# Designing a nanobody against a Sebaldella DUF5105 protein

The target is a DUF5105 domain-containing protein from Sebaldella, possibly a single domain of it. The site combines hydrophobic and charged helix surfaces with a strand and nearby loops.

Target sequence: MKKLLIFLTMFFLVMSCGKPSSQKAFENRMSDIKSADQIKAKELINSSDSPAVQKFENFYMNFFKKIEYKVLSAEEKGNESVLQVEIKAPNVLEPFIDIFKEGLSLAFSGATEEDMDKFFNDSMNNILESKDLNYMTGTVPVYMVKTDGDWEIDTEKSTDLFVYLTGGLSTFAQQ

Starting nanobody (VHH): QVQLQESGGGLVQPGGSLRLSCAASGTTVRNAAMGWYRQAPGKERELVASILRGGITSYAESVEGRFTISRDNVKNTLYLQMNSLKPEDTAMYYCRDILRDSWGQGTQVTVSS

Predicted structure:
């Protein structure tokens, strides 16, 4: 009885002490994004203030719910940390480009701004309902930095993470 | 102007393999968003696989685990390795430079016993 209790106690201690604080901070940020909190999602993506993201807020709240991830490792050194994160997210770059091109065709045919807004919103929502939705899966480094006791994602270093978080759209901004 | 030329299609039995090639000029595949698409008779063209800047790949669920997209930056060529082919994979396959919206002429893949 005492040996089993000691083993279980050591097992729970390892589990409770197994997550670095930088990993917890990242996981909390991802949880906030996936809870469809519009304010928190905008704060995470503010390093790329894309007009497409701002115009299609409902799309991205639903998009974030489709992201799956797993932190594979964390290496903390003082106020810096590098996480290795396996992540899966929808690829929406090609559908967005096609929808934009159809929108230009509608604009040339005299569509109103209201017609254009409805077209884009309806079209973007259809992407996530598609049976042929493509997914990106890979492992990326996520760089974390500690400032005044708080861990944050280093958005300038973590560019591969944002390819997944934007559904491929951040490759537009890297030009 | 971007020019894309597909090759490597053909007739293959179920379970077989093919490797498609897309030779590019007028663009650099290293930094492009490139995709493979297919269109079966009577169906809409669909994205099968893509590779983004930085080498991040994506796949349709129907081909994940069987198909692999890759590129050779020296040869400026995009590839699609297709394994465990099924009759449902029968289609005309097209290469695309996504951001420039440039298409190849296509290569036919037929999977039949």
């Amino acid at each position: 009885m005492k040996k089993l209790l000691i083993f279980l106690t050591m097992f729970f201690l390892v589990m409770s002490c197994g997550k670095p604080s930088s990993q917890k901070a990242f996981e909390n940020r991802m949880s906030d994004i996936k809870s469809a909190d519009q304010i928190k999602a905008k704060e995470l993506i503010n390093s790329s203030d894309s007009p497409a993201v701002q115009k299609f807020e409902n799309f991205y709240m639903n998009f974030f719910k489709k992201i799956e991830y797993k932190v594979l490792s964390a290496e903390e050194k003082g106020n810096e940390s590098v996480l290795q994160v396996e992540i899966k997210a929808p690829n929406v770059l090609e559908p967005f480009i096609d929808i934009f091109k159809e929108g230009l065709s509608l604009a040339f045919s005299g569509a109103t701004e209201e017609d254009m807004d409805k077209f884009f919103n309806d079209s973007m929502n259809n992407i996530l309902e598609s049976k042929d939705l493509n997914y990106m899966t890979g492992t990326v480094p996520v760089y974390m930095v500690k400032t005044d006791g708080d861990w944050e994602i280093d958005t300038e270093k973590s560019t591969d993470l944002f390819v997944y978080l934007t559904g491929g759209l951040s490759t537009f901004a890297q030009q | 102007q971007v020019q894309l030329q597909e090759s490597g299609g053909g007739l293959v039995q179920p379970g077989g393999s093919l490797r498609l090639s897309c030779a590019a000029s007028g663009t650099t595949v290293r930094n492009a968003a490139m995709g493979w698409y297919r269109q079966a008779p009577g169906k809409e063209r669909e994205l099968v696989a893509s590779i983004l800047r930085g080498g991040i790949t994506s796949y349709a669920e129907s081909v994940e685990g069987r198909f692999t997209i890759s590129r050779d930056n020296v040869k400026n060529t995009l590839y699609l390795q297709m394994n465990s082919l099924k009759p449902e994979d029968t289609a005309m396959y097209y290469c695309r430079d996504i951001l420039r919206d440039s298409w190849g002429q296509g290569t036919q893949v037929t999977v039949s016993s």

Numbering runs sequentially along each chain, not by an antibody scheme. All structures here are predictions, and every verdict on binding is computed from them rather than measured. Each mutant is built on and compared with the baseline, the best design so far.

## I56L

In the binder's CDR2, I56 rests against target M136, V163 and Y164. What happens when leucine replaces it?

Computed binding goes down. The mutant cannot be placed reliably on the target, so contacts offer no explanation, though the difference between two isomers suggests that shape matters.

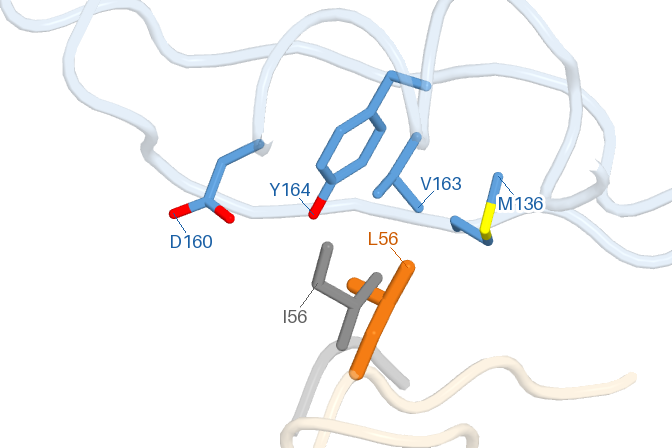
I56L near target M136, D160, V163 and Y164, with the old side chain gray, the new one orange and target residues blue. These views use one predicted model apiece and draw its polar contacts as dashes; some don't hold up in repeat predictions, and the text doesn't count them.

## G54T

G54 in CDR2 has no consistent target contact. What does threonine do here?

It is predicted to boost binding, and G54T joins the baseline. T54 only grazes target V163 and T171, so the benefit may come from restricting a flexible loop.

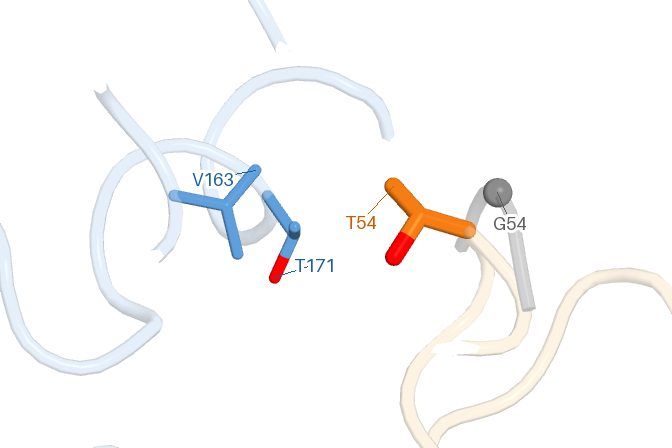
G54T beside target V163 and T171.

## R53F+Y59M

In CDR2, R53 lies against target Q174 and hydrogen-bonds to the backbone of T171 and Q174, while Y59 pairs backbones with target Y135. How do phenylalanine and methionine compare?

The mutant is predicted to bind more weakly. F53 contacts target T171 and Q175 without hydrogen bonds, M59 keeps the backbone pairing, and binder S58 stops packing against Y135. The lost polar bonds may matter, but neither mutation is tested alone.

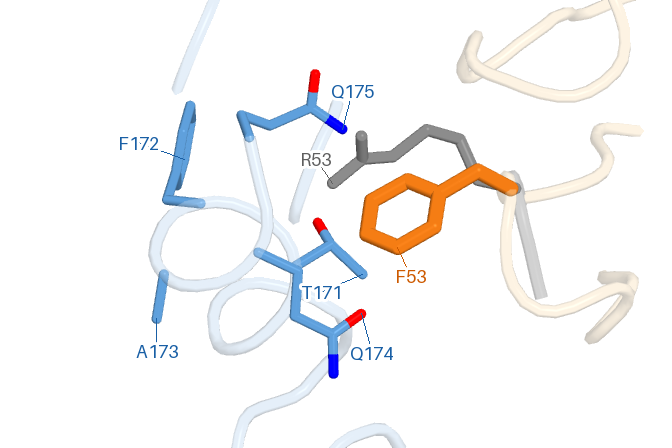
R53F with target T171 through Q175.

## S58R

S58 in CDR2 hydrogen-bonds to target N91 and nestles among N91, N134, Y135 and M136. How does arginine fare?

Computed binding drops sharply, and no reliable bound arrangement emerges. A long, charged side chain probably cannot fit where serine sits.

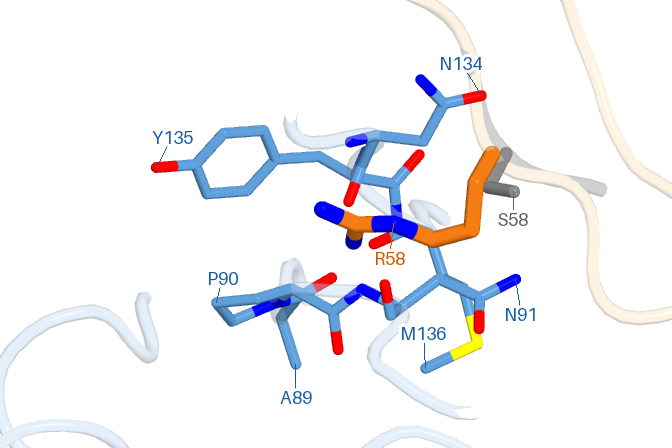
S58R laid onto the earlier design's pose, near target N91, N134, Y135 and M136.

## R96H+L99I

In CDR3, R96 forms salt bridges with target E94 and D98, close to the like charge of K101. Binder L99 contacts target I97, F172 and Q175. What follows from histidine at 96 and isoleucine at 99?

The calculation disfavors the pair. H96 merely brushes E94, and I99 keeps F172 and Q175 but loses I97. Short, mostly neutral histidine is probably a poor partner for the acidic patch, though either mutation could be responsible.

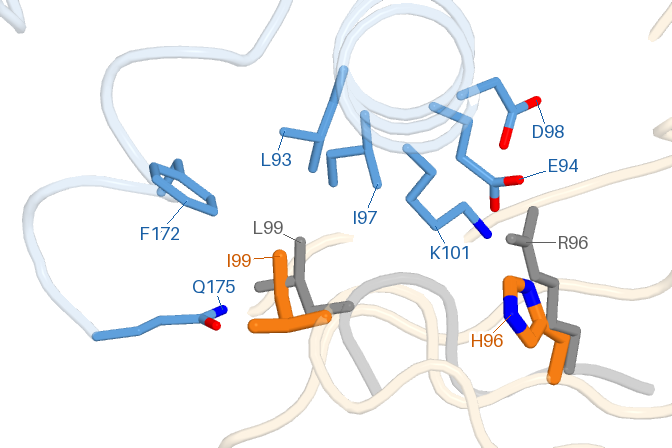
R96H+L99I with target E94, I97, D98, K101, F172 and Q175.

## R53G+G55N

Binder R53 hydrogen-bonds to the target backbone at T171 and Q174, while its CDR2 neighbor G55 has no stable contact. What if they become glycine and asparagine?

Computed binding goes up, and both mutations are carried forward. G53 lightly touches target D160, V163 and Q174, and N55 grazes D160. Binder T54 gains backbone and side-chain hydrogen bonds to D160, and L52 now meets V163, while binder L47 loses target N134 and S58 loses its packing against Y135. Moving the glycine may let the loop settle toward D160, but the two mutations cannot be judged separately.

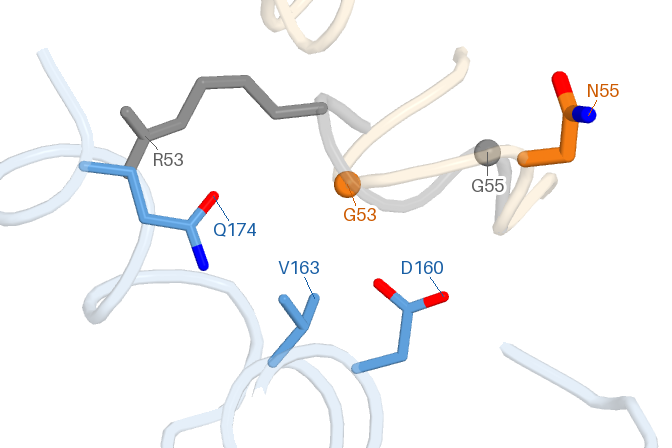
R53G+G55N near target D160, V163 and Q174, with the old binder laid onto the new pose.

## I56T+S58Q

Binder I56 sits against target M136, D160, V163 and Y164, and binder S58 bonds to N91 and contacts M136. How do threonine and glutamine perform in their places?

They are expected to hurt badly, and the model finds no dependable pose. Polarity in a largely hydrophobic patch, crowding at 58, or both could be the cause.

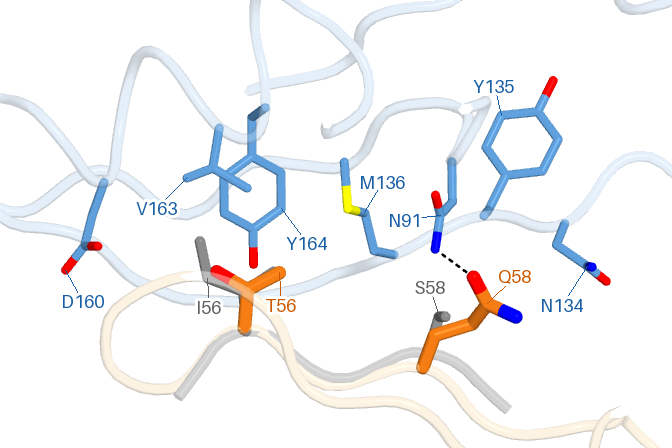
I56T+S58Q with target N91, M136, D160, V163 and Y164.

## N31L+Y59T

N31 in CDR1 has no steady partner, and Y59 in CDR2 now only skims target N134. What comes of leucine at 31 and threonine at 59?

The mutant is predicted to bind far more weakly. The L31 backbone and binder R100 gain hydrogen bonds to target Q175, and T59 still skims N134. These contacts do not explain the drop.

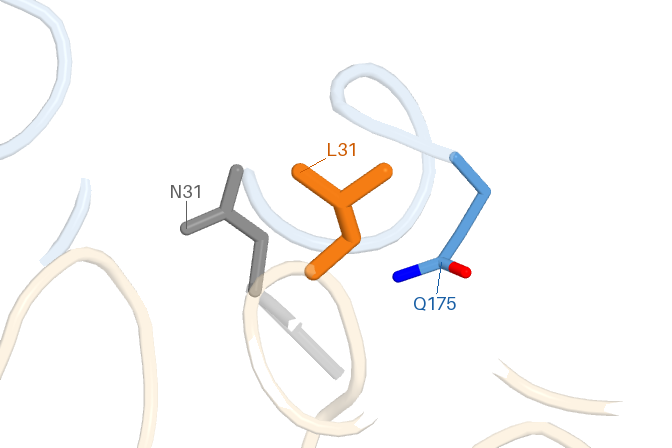
N31L beside target Q175.

## S50V+S58T

The CDR2 serines S50 and S58 both hydrogen-bond to target N91, and S58 also contacts M136. What is the effect of valine and threonine?

Computed binding falls steeply. V50 hardly reaches N91, while T58 keeps M136 but bonds to the backbone of target Y135 instead. Binder L52 also loses target L93. Taking both serine bonds from N91 is a plausible cause.

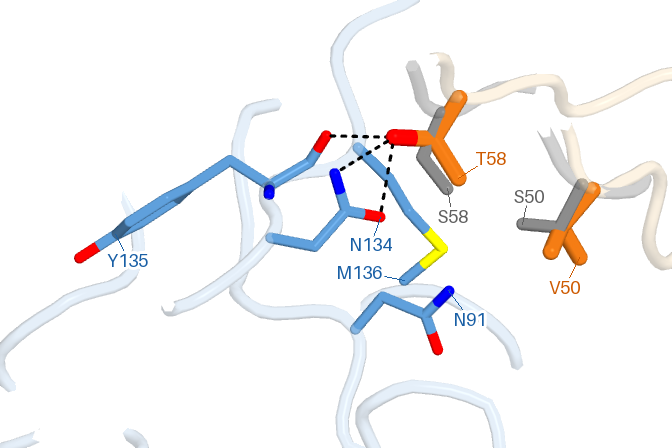
S50V+S58T with target N91, N134, Y135 and M136.

## I56F

Binder I56 covers target M136, D160, V163 and Y164. What does an aromatic ring do there?

Predicted binding is about the same, so the baseline stays. F56 keeps all but M136. Binder T54 trades its D160 bonds for a backbone bond to target Q174, L52 loses target V163, and L47 regains target N134. The interface seems to accommodate the ring through offsetting changes.

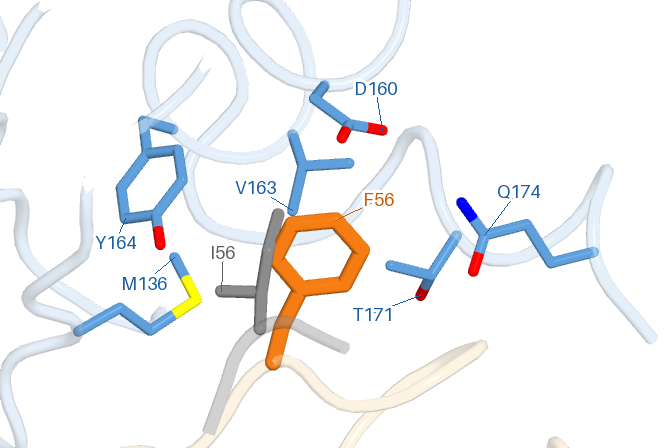
I56F with target M136, D160, V163, Y164 and Q174.

## I98T

I98 in CDR3 leans on target L93. How does the smaller, polar threonine compare?

Computed binding is essentially unchanged, and I98 is retained. T98 contacts target L93 and E94, while binder L52 shifts from L93 to M136. Lying beside a charged residue, this position may not need a fully hydrophobic side chain.

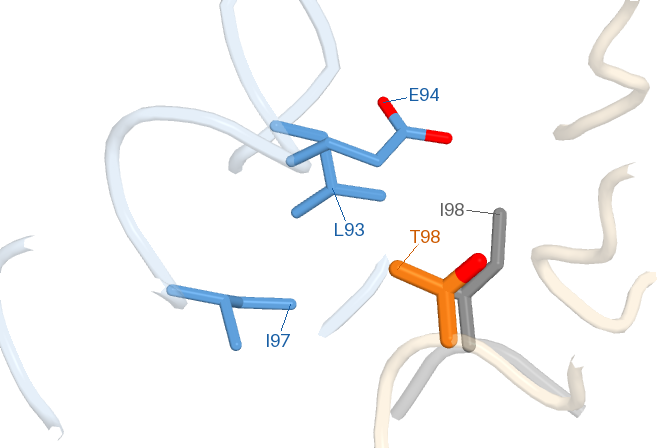
I98T beside target L93, E94 and I97.

## T54Y

Binder T54 holds target D160 through both backbone and side-chain hydrogen bonds. What happens with tyrosine?

It is predicted to diminish binding greatly. Y54 makes neither bond and scarcely contacts D160. The bulky ring probably keeps the loop from approaching the aspartate.

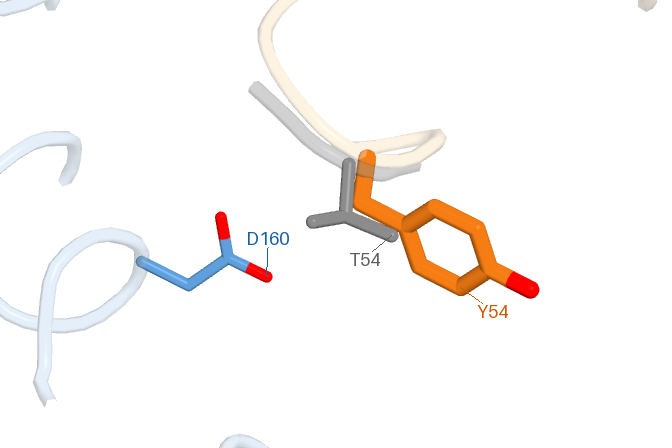
T54Y beside target D160.

## L52Y+T57S

In CDR2, L52 fits against target L93, V163 and G168, while T57 brushes target Y135, M136 and T137. How do tyrosine and serine fare?

This pair is expected to hurt. Y52 hydrogen-bonds to target N91 and contacts L93, M136 and V163, and S57 keeps the same light contacts. Binder L99 loses L93, so the ring may displace neighboring packing, although T57S could also contribute.

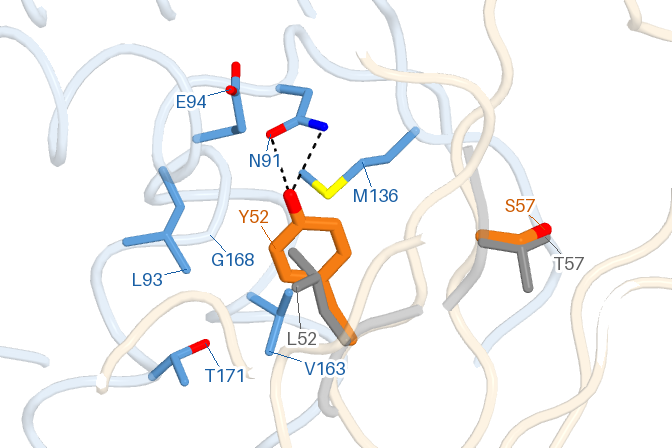
L52Y+T57S with target N91, L93, M136, V163 and G168.

## I56V

Binder I56 touches target M136, D160, V163 and Y164. What does shortening it to valine do?

The mutant is predicted to bind more tightly and becomes the baseline. V56 keeps the same partners. The binder's N55 backbone gains a hydrogen bond to D160, and S58 and the Y59 backbone gain bonds to target N134, although T54 loses its side-chain bond. Valine retains isoleucine's branching near the backbone with less bulk, which may let CDR2 sit closer.

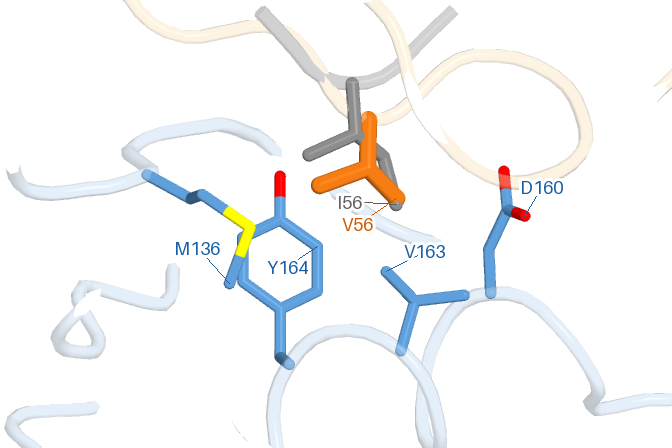
I56V with target M136, D160, V163 and Y164.

## T54H+I98W

Binder T54 now bonds to target D160 through its backbone alone, and binder I98 contacts target L93. What do histidine and tryptophan bring?

Computed binding goes down. H54 keeps the backbone bond, and W98 spreads over target L93, E94 and I97. However, binder S58 and Y59 lose their N134 bonds, and L99 loses L93. The large indole may nudge the binder out of position, but its effect is not isolated.

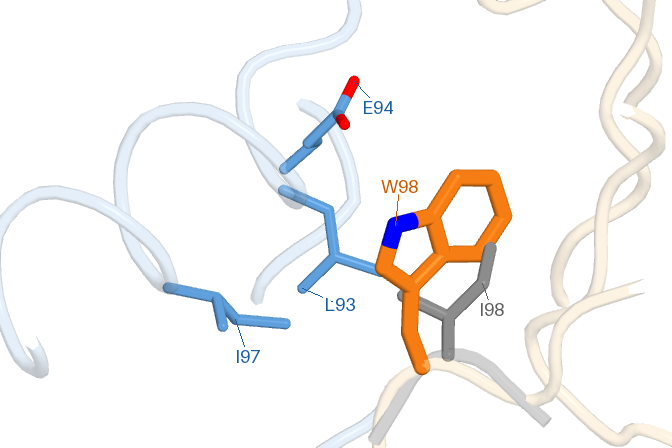
I98W beside target L93, E94 and I97.

## T54R

With binder T54 making its backbone bond to target D160, what does arginine do in its place?

Predicted binding holds roughly level, and the baseline stands. R54 keeps that bond and forms no salt bridge. On this baseline the backbone seems to do the work, leaving room for a flexible side chain.

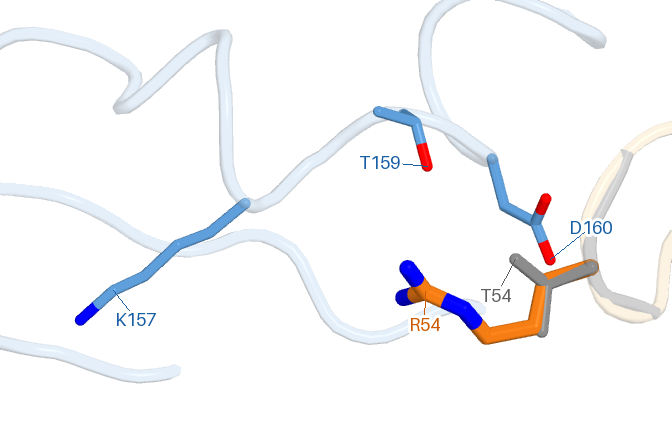
T54R near target K157, T159 and D160.

## The resulting design

The best design carries R53G+G54T+G55N+I56V and is predicted to bind far more tightly than the start, with a confidently modelled interface.

Final sequence: QVQLQESGGGLVQPGGSLRLSCAASGTTVRNAAMGWYRQAPGKERELVASILGTNVTSYAESVEGRFTISRDNVKNTLYLQMNSLKPEDTAMYYCRDILRDSWGQGTQVTVSS

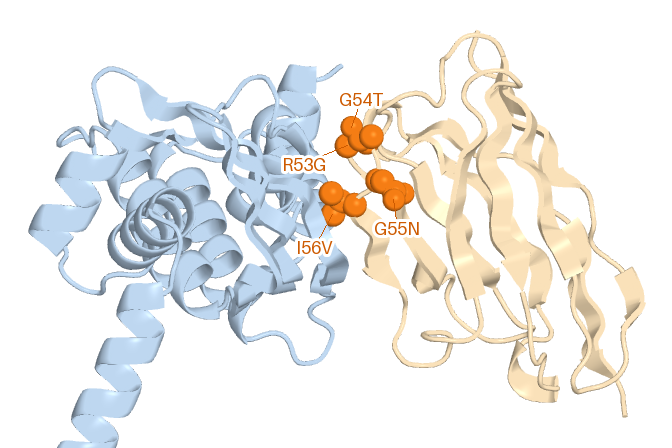
The final complex, with the target pale blue, the binder pale orange and side chains that differ from the start as orange spheres.

## What this target wants

The predictions favor a compact CDR2, with backbone hydrogen bonds from binder 54 and 55 to target D160 and from 59 to target N134. Glycine at 53 with asparagine at 55 suits this arrangement, as does threonine or arginine at 54. Binder 56 needs a hydrophobic side chain of suitable shape for target M136, V163 and Y164: valine is favored, phenylalanine matches isoleucine, and leucine is disfavored. Leucine at 52 and small serines at 50 and 58 are best retained.

Elsewhere in the model, binder Y37 and R96 engage target E94, binder D101 pairs with target K101, and binder I98 and L99 cover target L93, with L99 also reaching F172. Position 98 tolerates threonine.

The calculations argue strongly against arginine at 58 and tyrosine at 54. Paired mutations also suggest caution about large rings at 52 or 98, removing the charge at 96, and replacing Y59, even when new contacts appear.